The target was PTS fructose transporter subunit IIB from Enterococcus.

Target sequence: MTKIVAVTACIAGIAHTYMAKANLEKFAKKKGLDIKVETQGAMGIENKLSISDVSEADVVIFAVDTNVSERGRFDGKPILTVGTSEVVKDGEETIDEAIALINK

Starting antibody Fv, with its heavy chain (HC) and light chain (LC) each numbered sequentially: VH: EVQLVESGAEVKKPGSSVKVSCKASGDTSDVATFSWVRQAPGQGLEWMGGIIPFLEMANYAQKFQGRVTITADESTSTAYMELSSLRSEDTAVYYCARTEYYDPTGEGEVPVKEVWGQGTTVTVSS VL: QSALTQPASVSGSLGQSVTISCTGSSSNIFSKLPVSWYQQHPGKAPNLMIYDNKRPSGVSNRFSGSKSGNTASLTISGLQAEDEADYYCSSEATVLDVVFGGGTKLTVL

Here is the predicted structure of the unmutated complex.
């Protein structure tokens, strides 16, 4: 089963961070994919991805408007970087782009 | 400009339920929440819960968990709040509020636009 | 999240400044959350005056918000009679996790 990990992060407010997370989870579930989503925002890091979560992931999604904290955890993984607004508007396309990245 | 219109005042008996509607009109964004906030006579504002309509994602204050249900119909831009097992202390004005969230592209700009309904008075008496 | 603490009342004279405080229960979390301020006149719905220390379009520049540690503040300068109202702070941990303070009655003398 394809495993995706993601980080959502937003500059101001927390709305887009959580909305992007929810939309990624919705479309991953719809496609039968495994996903875990960490959020980075005003409350710090929530749902922090473990070393094993990242190690087991086939692809990483950064749904971000700012720098990802502790980015070194993801070194060596295929990473798709998109803005939070793009994910909120089209979570399915974001998941599809991430899947396409796995086979490169 | 967005406007919110709530359903009319209600008089209810203890143990019954009430469902309040909140219709948004005007040029509306999809990236928005509806919130429900009540105010008992002479008391402060109390957040009850809210919904993100395009995600069908709702959450509630712990005090109301199990008694409140918030739903939305995107086709009509309308949110609904249903409060069950009514008691006399549920007598209050029930406000809906709708907050649109924008990308922080302008420095110093507020990244939200928020409007409130006129309030729905619910009276619970035996 | 836990309730926010506000003084029950404050007063100030016409033309002076007042500050209304809002204290969170957890300083590490509250300092990072957006805090909003609302003005409510009797019989009316609340009106958003400040969001995350920023002033929405249409709100007088006499209103300003600030936050330091576990305390947010609303400052109203050049007090006018119409500023007499109830004022509420709120914070949001997520867009679906919101709490209000108990409210502060401002009397303009």
């Amino acid at each position: 089963m394809t495993k995706i990990v993601a980080v959502t992060a937003c500059i101001a407010g927390i709305a887009h961070t959580y909305m992007a997370k929810a939309n990624l989870e919705k479309f991953a579930k719809k496609k039968g994919l495994d996903i875990k989503v960490e959020t980075q925002g005003a409350m710090g890091i929530e749902n922090k991805l473990s070393i094993s979560d990242v190690s087991e992931a086939d692809v990483v999604i950064f749904a971000v408007d700012t720098n990802v904290s502790e980015r070194g955890r993801f070194d060596g993984k295929p990473i798709l970087t998109v803005g939070t607004s793009e994910v909120v508007k089209d979570g399915e396309e974001t998941i599809d782009e991430a899947i396409a990245l796995i086979n490169k | 400009e967005v406007q919110l219109v709530e359903s009319g005042a209600e008089v209810k008996k203890p143990g019954s339920s009430v469902k309040v509607s909140c219709k948004a009109s005007g040029d509306t964004s999809d990236v928005a929440t509806f919130s429900w906030v009540r105010q008992a006579p002479g008391q402060g504002l109390e957040w009850m819960g809210g919904i993100i309509p395009f995600l069908e994602m709702a959450n509630y204050a712990q005090k109301f968990q199990g008694r409140v249900t918030i739903t939305a119909d995107e086709s009509t831009s309308t949110a609904y709040m249903e409060l069950s097992s009514l008691r006399s202390e549920d007598t209050a004005v029930y406000y809906c509020a709708r907050t649109e969230y924008y990308d922080p592209t302008g420095e110093g700009e507020v990244p939200v636009k928020e409007v409130w309904g006129q309030g729905t008075t619910v009276t619970v008496s035996s | 999240q836990s309730a926010l603490t506000q003084p029950a009342s404050v007063s100030g004279s016409l033309g002076q400044s007042v500050t209304i405080s809002c204290t969170g229960s957890s300083s590490n979390i509250f300092s990072k959350l957006p805090v909003s301020w609302y003005q409510q006149h009797p019989g009316k719905a609340p009106n958003l005056m400040i969001y995350d220390n920023k002033r929405p379009s249409g709100v007088s520049n006499r209103f300003s918000g600030s936050k330091s540690g576990n305390t947010a503040s609303l400052t109203i300068s050049g007090l006018q009679a119409e500023d007499e109202a109830d004022y509420y702070c709120s914070s949001e941990a997520t867009v679906l996790d919101v709490v209000f303070g108990g409210g502060t009655k401002l009397t303009v003398l």

All structures and binding outcomes described here were predicted in silico, not measured.

## HC F54Y

The first replacement added a hydroxyl group to HC Phe54, a CDR-H2 residue that rested against Met19 and Val88 of the target. Predicted affinity was compromised by F54Y, and the starting design was retained. The variant could not be placed reliably on the target, but a polar hydroxyl may have been costly to bury beside two nonpolar side chains.

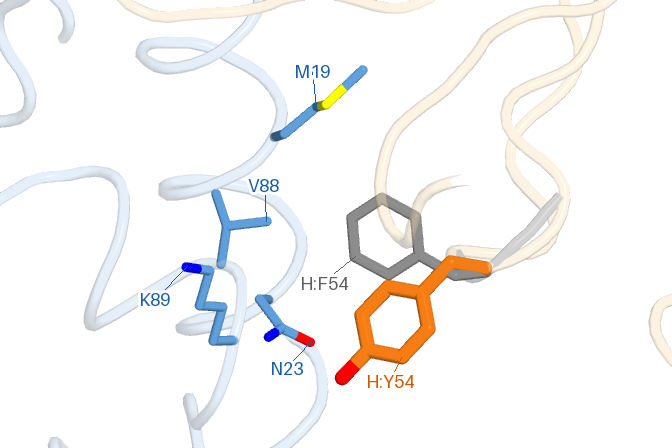
HC F54Y overlaid on the earlier design's pose, with the old side chain in gray, the new one in orange and target Met19, Asn23, Val88 and Lys89 in blue. Each close-up shows one of several predicted models, with close polar atoms joined by dashes; the text counts only contacts that most of the models share.

## HC V31T/L55H

HC Val31 in CDR-H1 and HC Leu55 in CDR-H2 both contacted target Met19, and the leucine also reached target Asn23. The V31T/L55H variant's modelled affinity was lower than that of the starting design. No dependable complex emerged. Both replacements brought polarity to the surroundings of the methionine, which plausibly weakened hydrophobic packing, although their effects could not be separated.

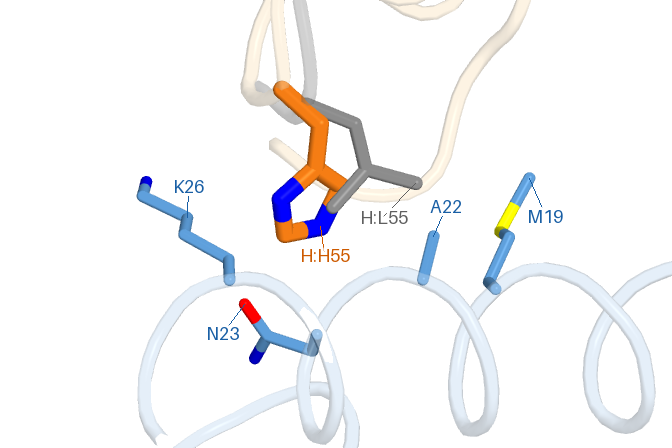
HC L55H overlaid on the earlier design's pose, with target Met19, Ala22, Asn23 and Lys26.

## HC V31A/LC I29G

This variant shortened HC Val31, which lay against target Met19, and removed the side chain of LC Ile29 in CDR-L1, which only grazed target Met43. With V31A/I29G, predicted affinity rose, and both replacements were carried forward. HC Ala31 made marginal contact with target Met19 and Val88, while LC Gly29 remained at the edge of target Met43. These slight contacts did not explain the gain. Smaller residues may have let the loops settle more comfortably, but neither replacement could be credited alone.

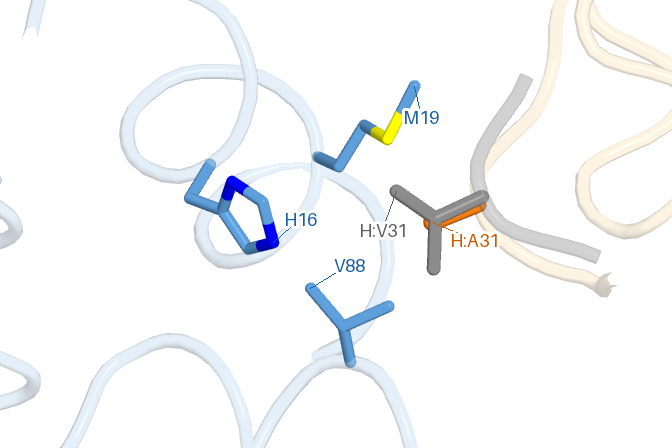
HC V31A with target His16, Met19 and Val88.

## HC L55H

In the best design so far, HC Leu55 sat against the helical target residues Ala22 and Asn23. With L55H as the only replacement, binding was expected to decrease sharply. The histidine's contacts could not be established. A flat, polar imidazole was probably a poor substitute for a branched aliphatic side chain on this face of the helix.

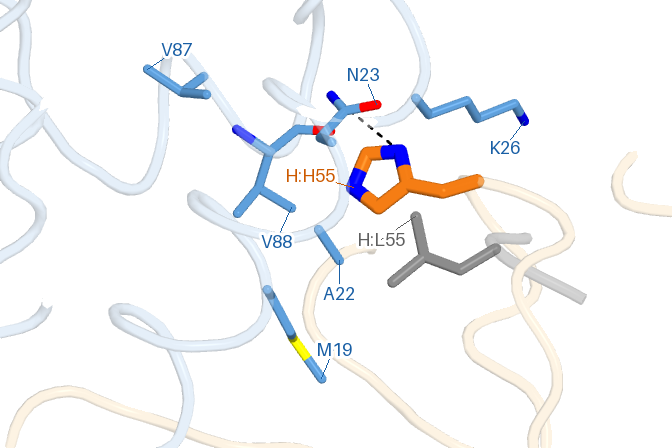
HC L55H with target Met19, Ala22, Asn23, Lys26, Val87 and Val88.

## HC Y101F

Y101F removed the hydroxyl from HC Tyr101, the CDR-H3 residue that covered target Ala15 and Met19. Computed affinity was reduced, and the tyrosine was kept. The variant's binding geometry was uncertain. Because the ring was preserved, the loss suggested a role for the hydroxyl, although no hydrogen bond from it to the target had been identified.

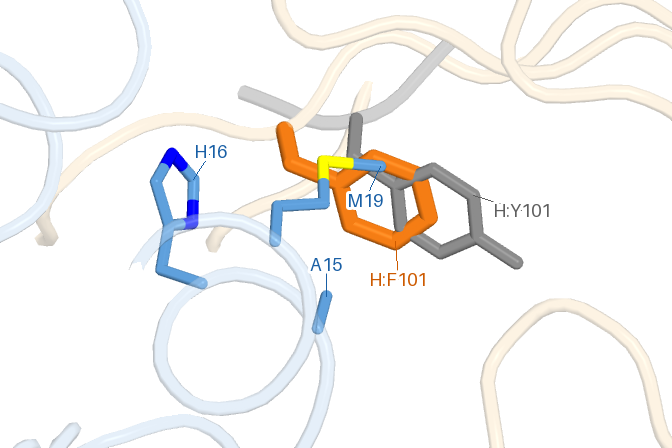
HC Y101F with target Ala15, His16 and Met19.

## HC F54Y/Y101L

Two aromatic positions were replaced together. HC Phe54 contacted target Val88 and formed a backbone hydrogen bond with target Lys26, while HC Tyr101 lay over target Ala15 and Met19. The variant's predicted affinity was far lower than that of the best design so far, and its orientation was unresolved. F54Y had already been unfavorable in the starting design, and losing the ring at HC position 101 may have added to the cost, though Y101L was never examined alone.

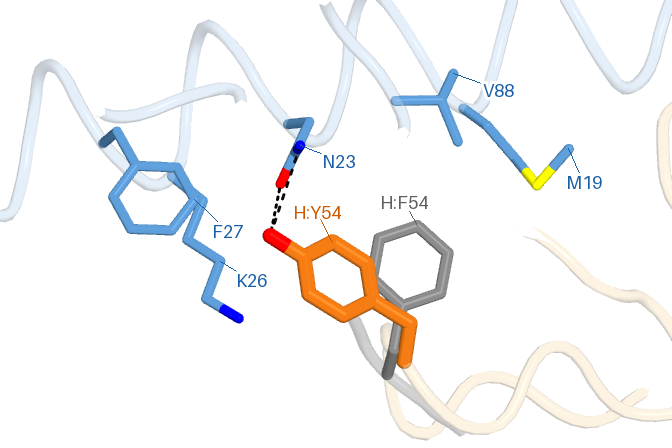
HC F54Y with target Met19, Asn23, Lys26, Phe27 and Val88.

## LC L33D

LC Leu33 in CDR-L1, which leaned on Met43 in a target loop, was replaced by aspartate. With L33D, modelled affinity fell steeply. No trustworthy contacts could be assigned to the new residue. A short, charged side chain would presumably have given up the hydrophobic contact with methionine while paying to shed its bound water.

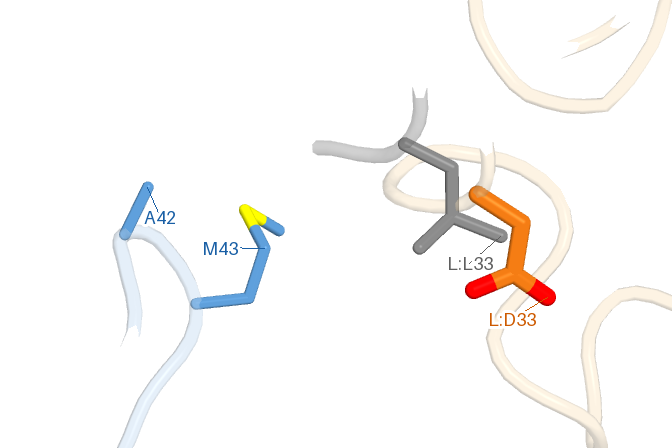
LC L33D with target Ala42 and Met43.

## HC L55Y/LC K32I

Tyrosine replaced HC Leu55, which adjoined target Ala22 and Asn23, and isoleucine replaced LC Lys32, which adjoined target Ala42. Binding was expected to weaken greatly relative to the best design so far. The complex was too uncertain to interpret. The tyrosine may have crowded the target helix, or the branched isoleucine may have fitted poorly where a flexible lysine had been.

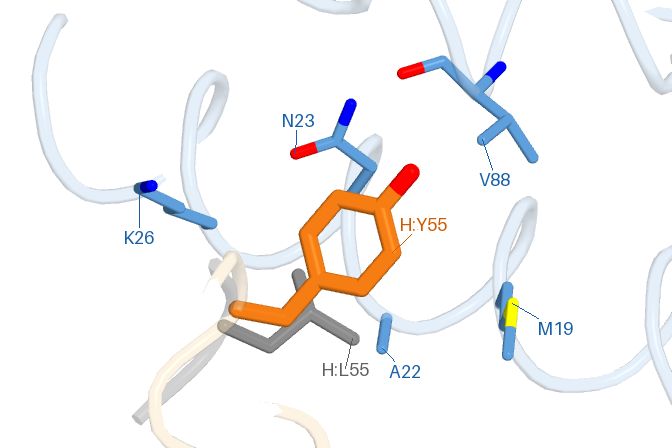
HC L55Y overlaid on the earlier design's pose, with target Met19, Ala22, Asn23, Lys26 and Val88.

## HC L55W

L55W placed tryptophan where HC Leu55 had met target Ala22 and Asn23. Predicted affinity was severely compromised, and no well-defined binding mode remained. Every variant with a ring at this position, whether histidine, tyrosine or tryptophan, had lost ground. Since tryptophan is largely hydrophobic, polarity alone seemed an insufficient explanation, and the site probably favored the size and shape of leucine.

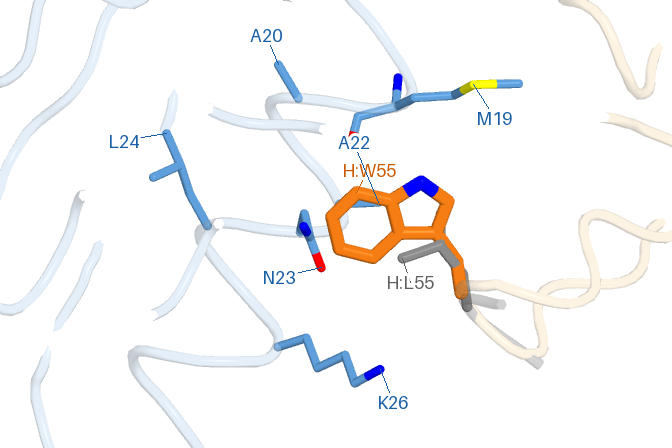
HC L55W overlaid on the earlier design's pose, with target Met19, Ala20, Ala22, Asn23, Leu24 and Lys26.

## HC T33V/Y101D

HC Thr33 in CDR-H1, which only brushed target Met19, became valine, and HC Tyr101, which covered target Ala15 and Met19, became aspartate. This variant's computed affinity was much lower than that of the best design so far. Its contacts were indeterminate. Exchanging an aromatic ring for a charge over a nonpolar patch was a plausible cause, but a contribution from T33V could not be excluded.

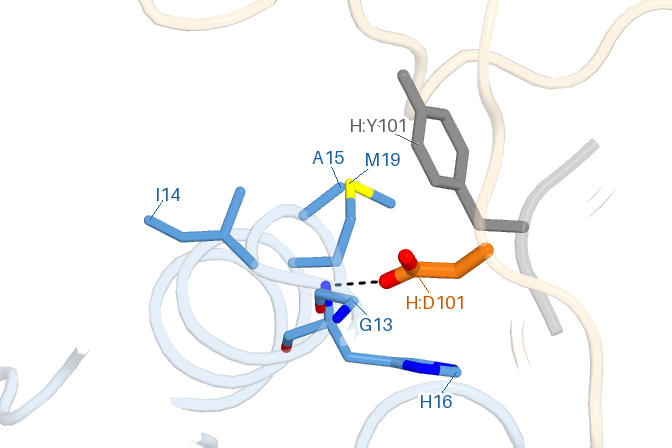
HC Y101D with target Gly13, Ile14, Ala15, His16 and Met19.

## LC K32W

LC Lys32, which lay alongside target Ala42, was next replaced on its own. With K32W, predicted affinity dropped markedly. The binder could not be positioned with any certainty. Lysine can lay its methylene groups against a surface while leaving its charge in water, and a broad, rigid indole may have been unable to follow the target loop in the same way.

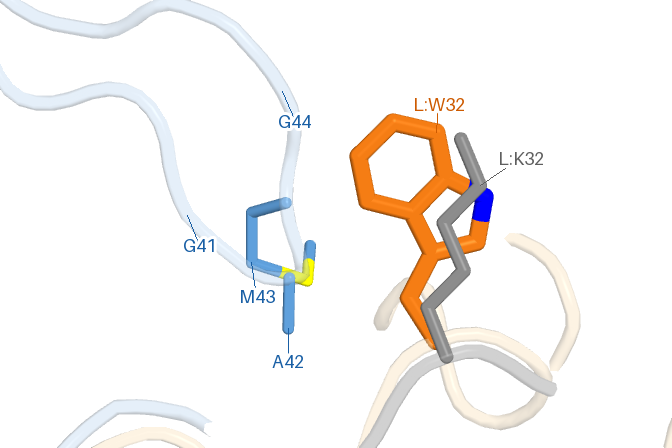
LC K32W overlaid on the earlier design's pose, with target Gly41, Ala42, Met43 and Gly44.

## LC G29R

G29R introduced a long, charged side chain at LC Gly29, on the fringe of target Met43. Binding was expected to decrease substantially, and the glycine stayed. No credible arrangement was obtained for this variant. The bulk or charge of arginine may have been unwelcome near the methionine, or CDR-L1 may have benefited from the backbone freedom of glycine.

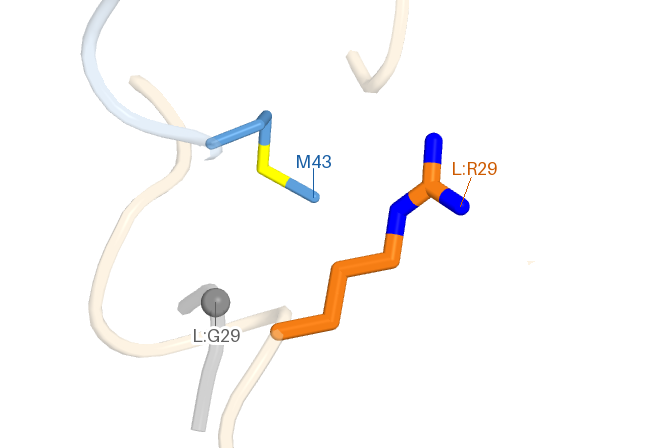
LC G29R with target Met43.

## LC T94W

LC Thr94 in CDR-L3, which abutted target Tyr18, was replaced by tryptophan. Modelled affinity was heavily compromised by T94W, and the new contacts could not be defined. Although two aromatic rings can stack favorably, the space beside the tyrosine may have accommodated only a small side chain.

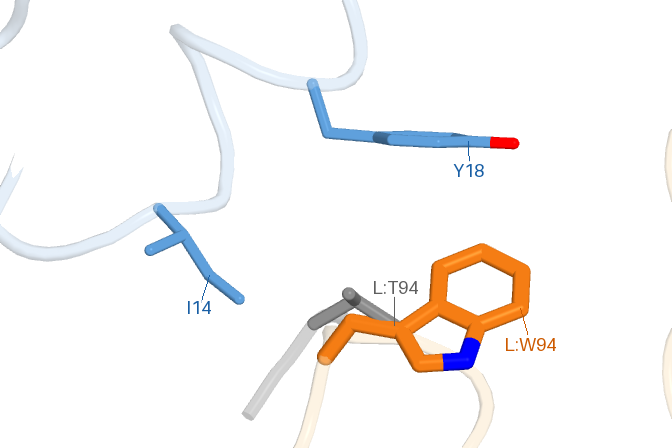
LC T94W with target Ile14 and Tyr18.

## HC T33V/LC K32T

Valine again replaced HC Thr33, at the margin of target Met19, this time with threonine in place of LC Lys32, the neighbor of target Ala42. The variant's predicted affinity lay far below that of the best design so far. Its placement was unreliable, and neither replacement was examined alone. The result was consistent with a preference for lysine at LC position 32, but also with a structural role for the hydroxyl of HC Thr33.

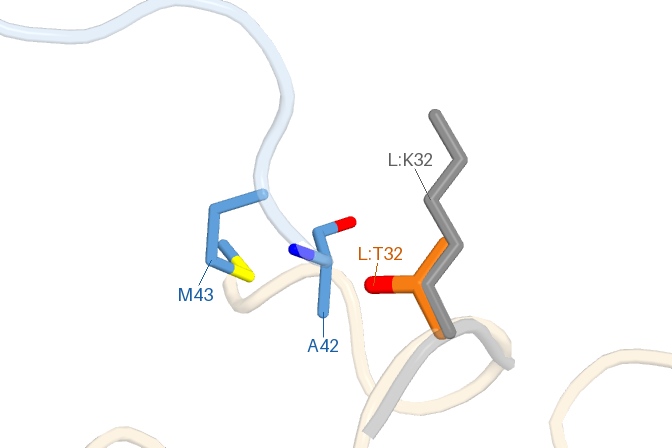
LC K32T overlaid on the earlier design's pose, with target Ala42 and Met43.

## HC Y102L

HC Tyr102 in CDR-H3, which made only glancing contact with target His16, was replaced by leucine. With Y102L, computed affinity rose, and the variant became the best design so far. The leucine was just as peripheral to target His16, but nearby HC Pro104 gained a contact with target Cys10. The benefit may therefore have been indirect, arising from a small adjustment of the loop.

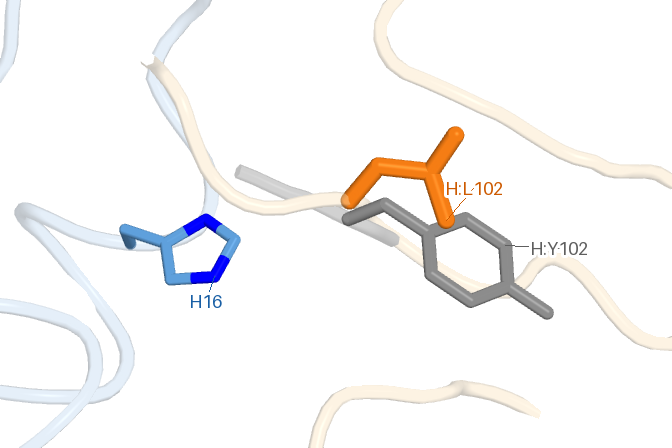
HC Y102L with target His16.

## LC V95P

V95P put proline in place of LC Val95, which contacted target Ala15 and Tyr18 from CDR-L3. Binding was expected to increase relative to the best design so far, and the replacement was adopted. LC Pro95 kept both contacts and also reached target Met19. Elsewhere, HC Leu55 regained target Met19 and LC Pro34 engaged target Ile14, while HC Pro104 lost its contact with target Cys10. Proline restricts the backbone while offering a nonpolar ring, and it may have held the loop in a shape that matched the helix.

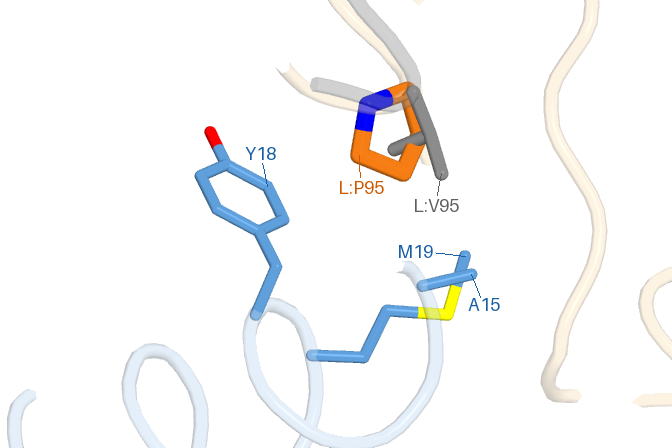
LC V95P with target Ala15, Tyr18 and Met19.

## HC D30Y

HC Asp30 in CDR-H1, which scarcely reached target Val88 and Lys89, was replaced by tyrosine. The variant's predicted affinity was about the same as that of the best design so far, and the aspartate was retained. HC Tyr30 made fuller contact with both target residues. The added packing may have been offset by the loss of a negative charge near the lysine.

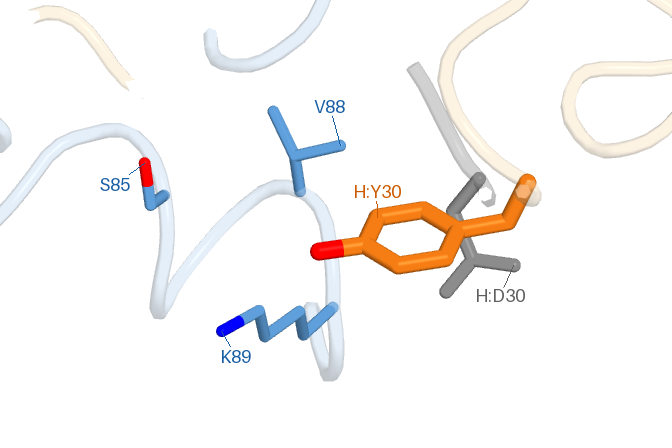
HC D30Y with target Ser85, Val88 and Lys89.

## The final design and the target's preferences

The best design overall carried HC V31A/Y102L and LC I29G/V95P. Its predicted binding was far better than that of the starting design, and its interface was modelled with moderate confidence.

Final sequence: VH: EVQLVESGAEVKKPGSSVKVSCKASGDTSDAATFSWVRQAPGQGLEWMGGIIPFLEMANYAQKFQGRVTITADESTSTAYMELSSLRSEDTAVYYCARTEYLDPTGEGEVPVKEVWGQGTTVTVSS VL: QSALTQPASVSGSLGQSVTISCTGSSSNGFSKLPVSWYQQHPGKAPNLMIYDNKRPSGVSNRFSGSKSGNTASLTISGLQAEDEADYYCSSEATPLDVVFGGGTKLTVL

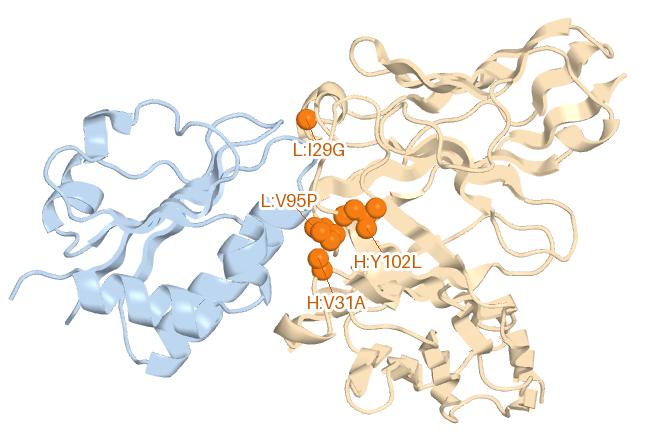
The whole final complex, with the target in pale blue, the binder in pale orange and the side chains that differ from the start as orange spheres.

The predictions favored close, largely nonpolar coverage of the helical target surface formed by Ala15, Tyr18, Met19, Ala22 and Asn23. Target Met19 was central, surrounded by HC Ile52, Phe54, Leu55 and Tyr101 and by LC Pro95. Among the residues compared, the preferred ones were phenylalanine at HC position 54, which also met target Val88 and made a backbone hydrogen bond with target Lys26, aliphatic leucine at HC position 55, and tyrosine with its hydroxyl at HC position 101. In CDR-L3, the small LC Thr94 and the rigid LC Pro95 suited the area around target Tyr18.

On the target's loops, the predictions favored flexible LC Lys32 and hydrophobic LC Leu33, both beside target Met43 in the final complex. Further contacts came from LC Pro34 against target Ile14, HC Met57 against target Tyr18 and Ala22, and a hydrogen bond between HC Asp103 and target Ser85, although these binder positions, like HC Ile52, were never varied.

At the periphery, the favored designs carried smaller residues, namely HC Leu102 and the jointly introduced HC Ala31 and LC Gly29, whereas extra contact at HC position 30 brought no clear benefit. The predictions argued against rings at HC position 55, tryptophan at LC positions 32 and 94, arginine at LC position 29, and added polarity or charge where a hydrophobic binder residue already met the target.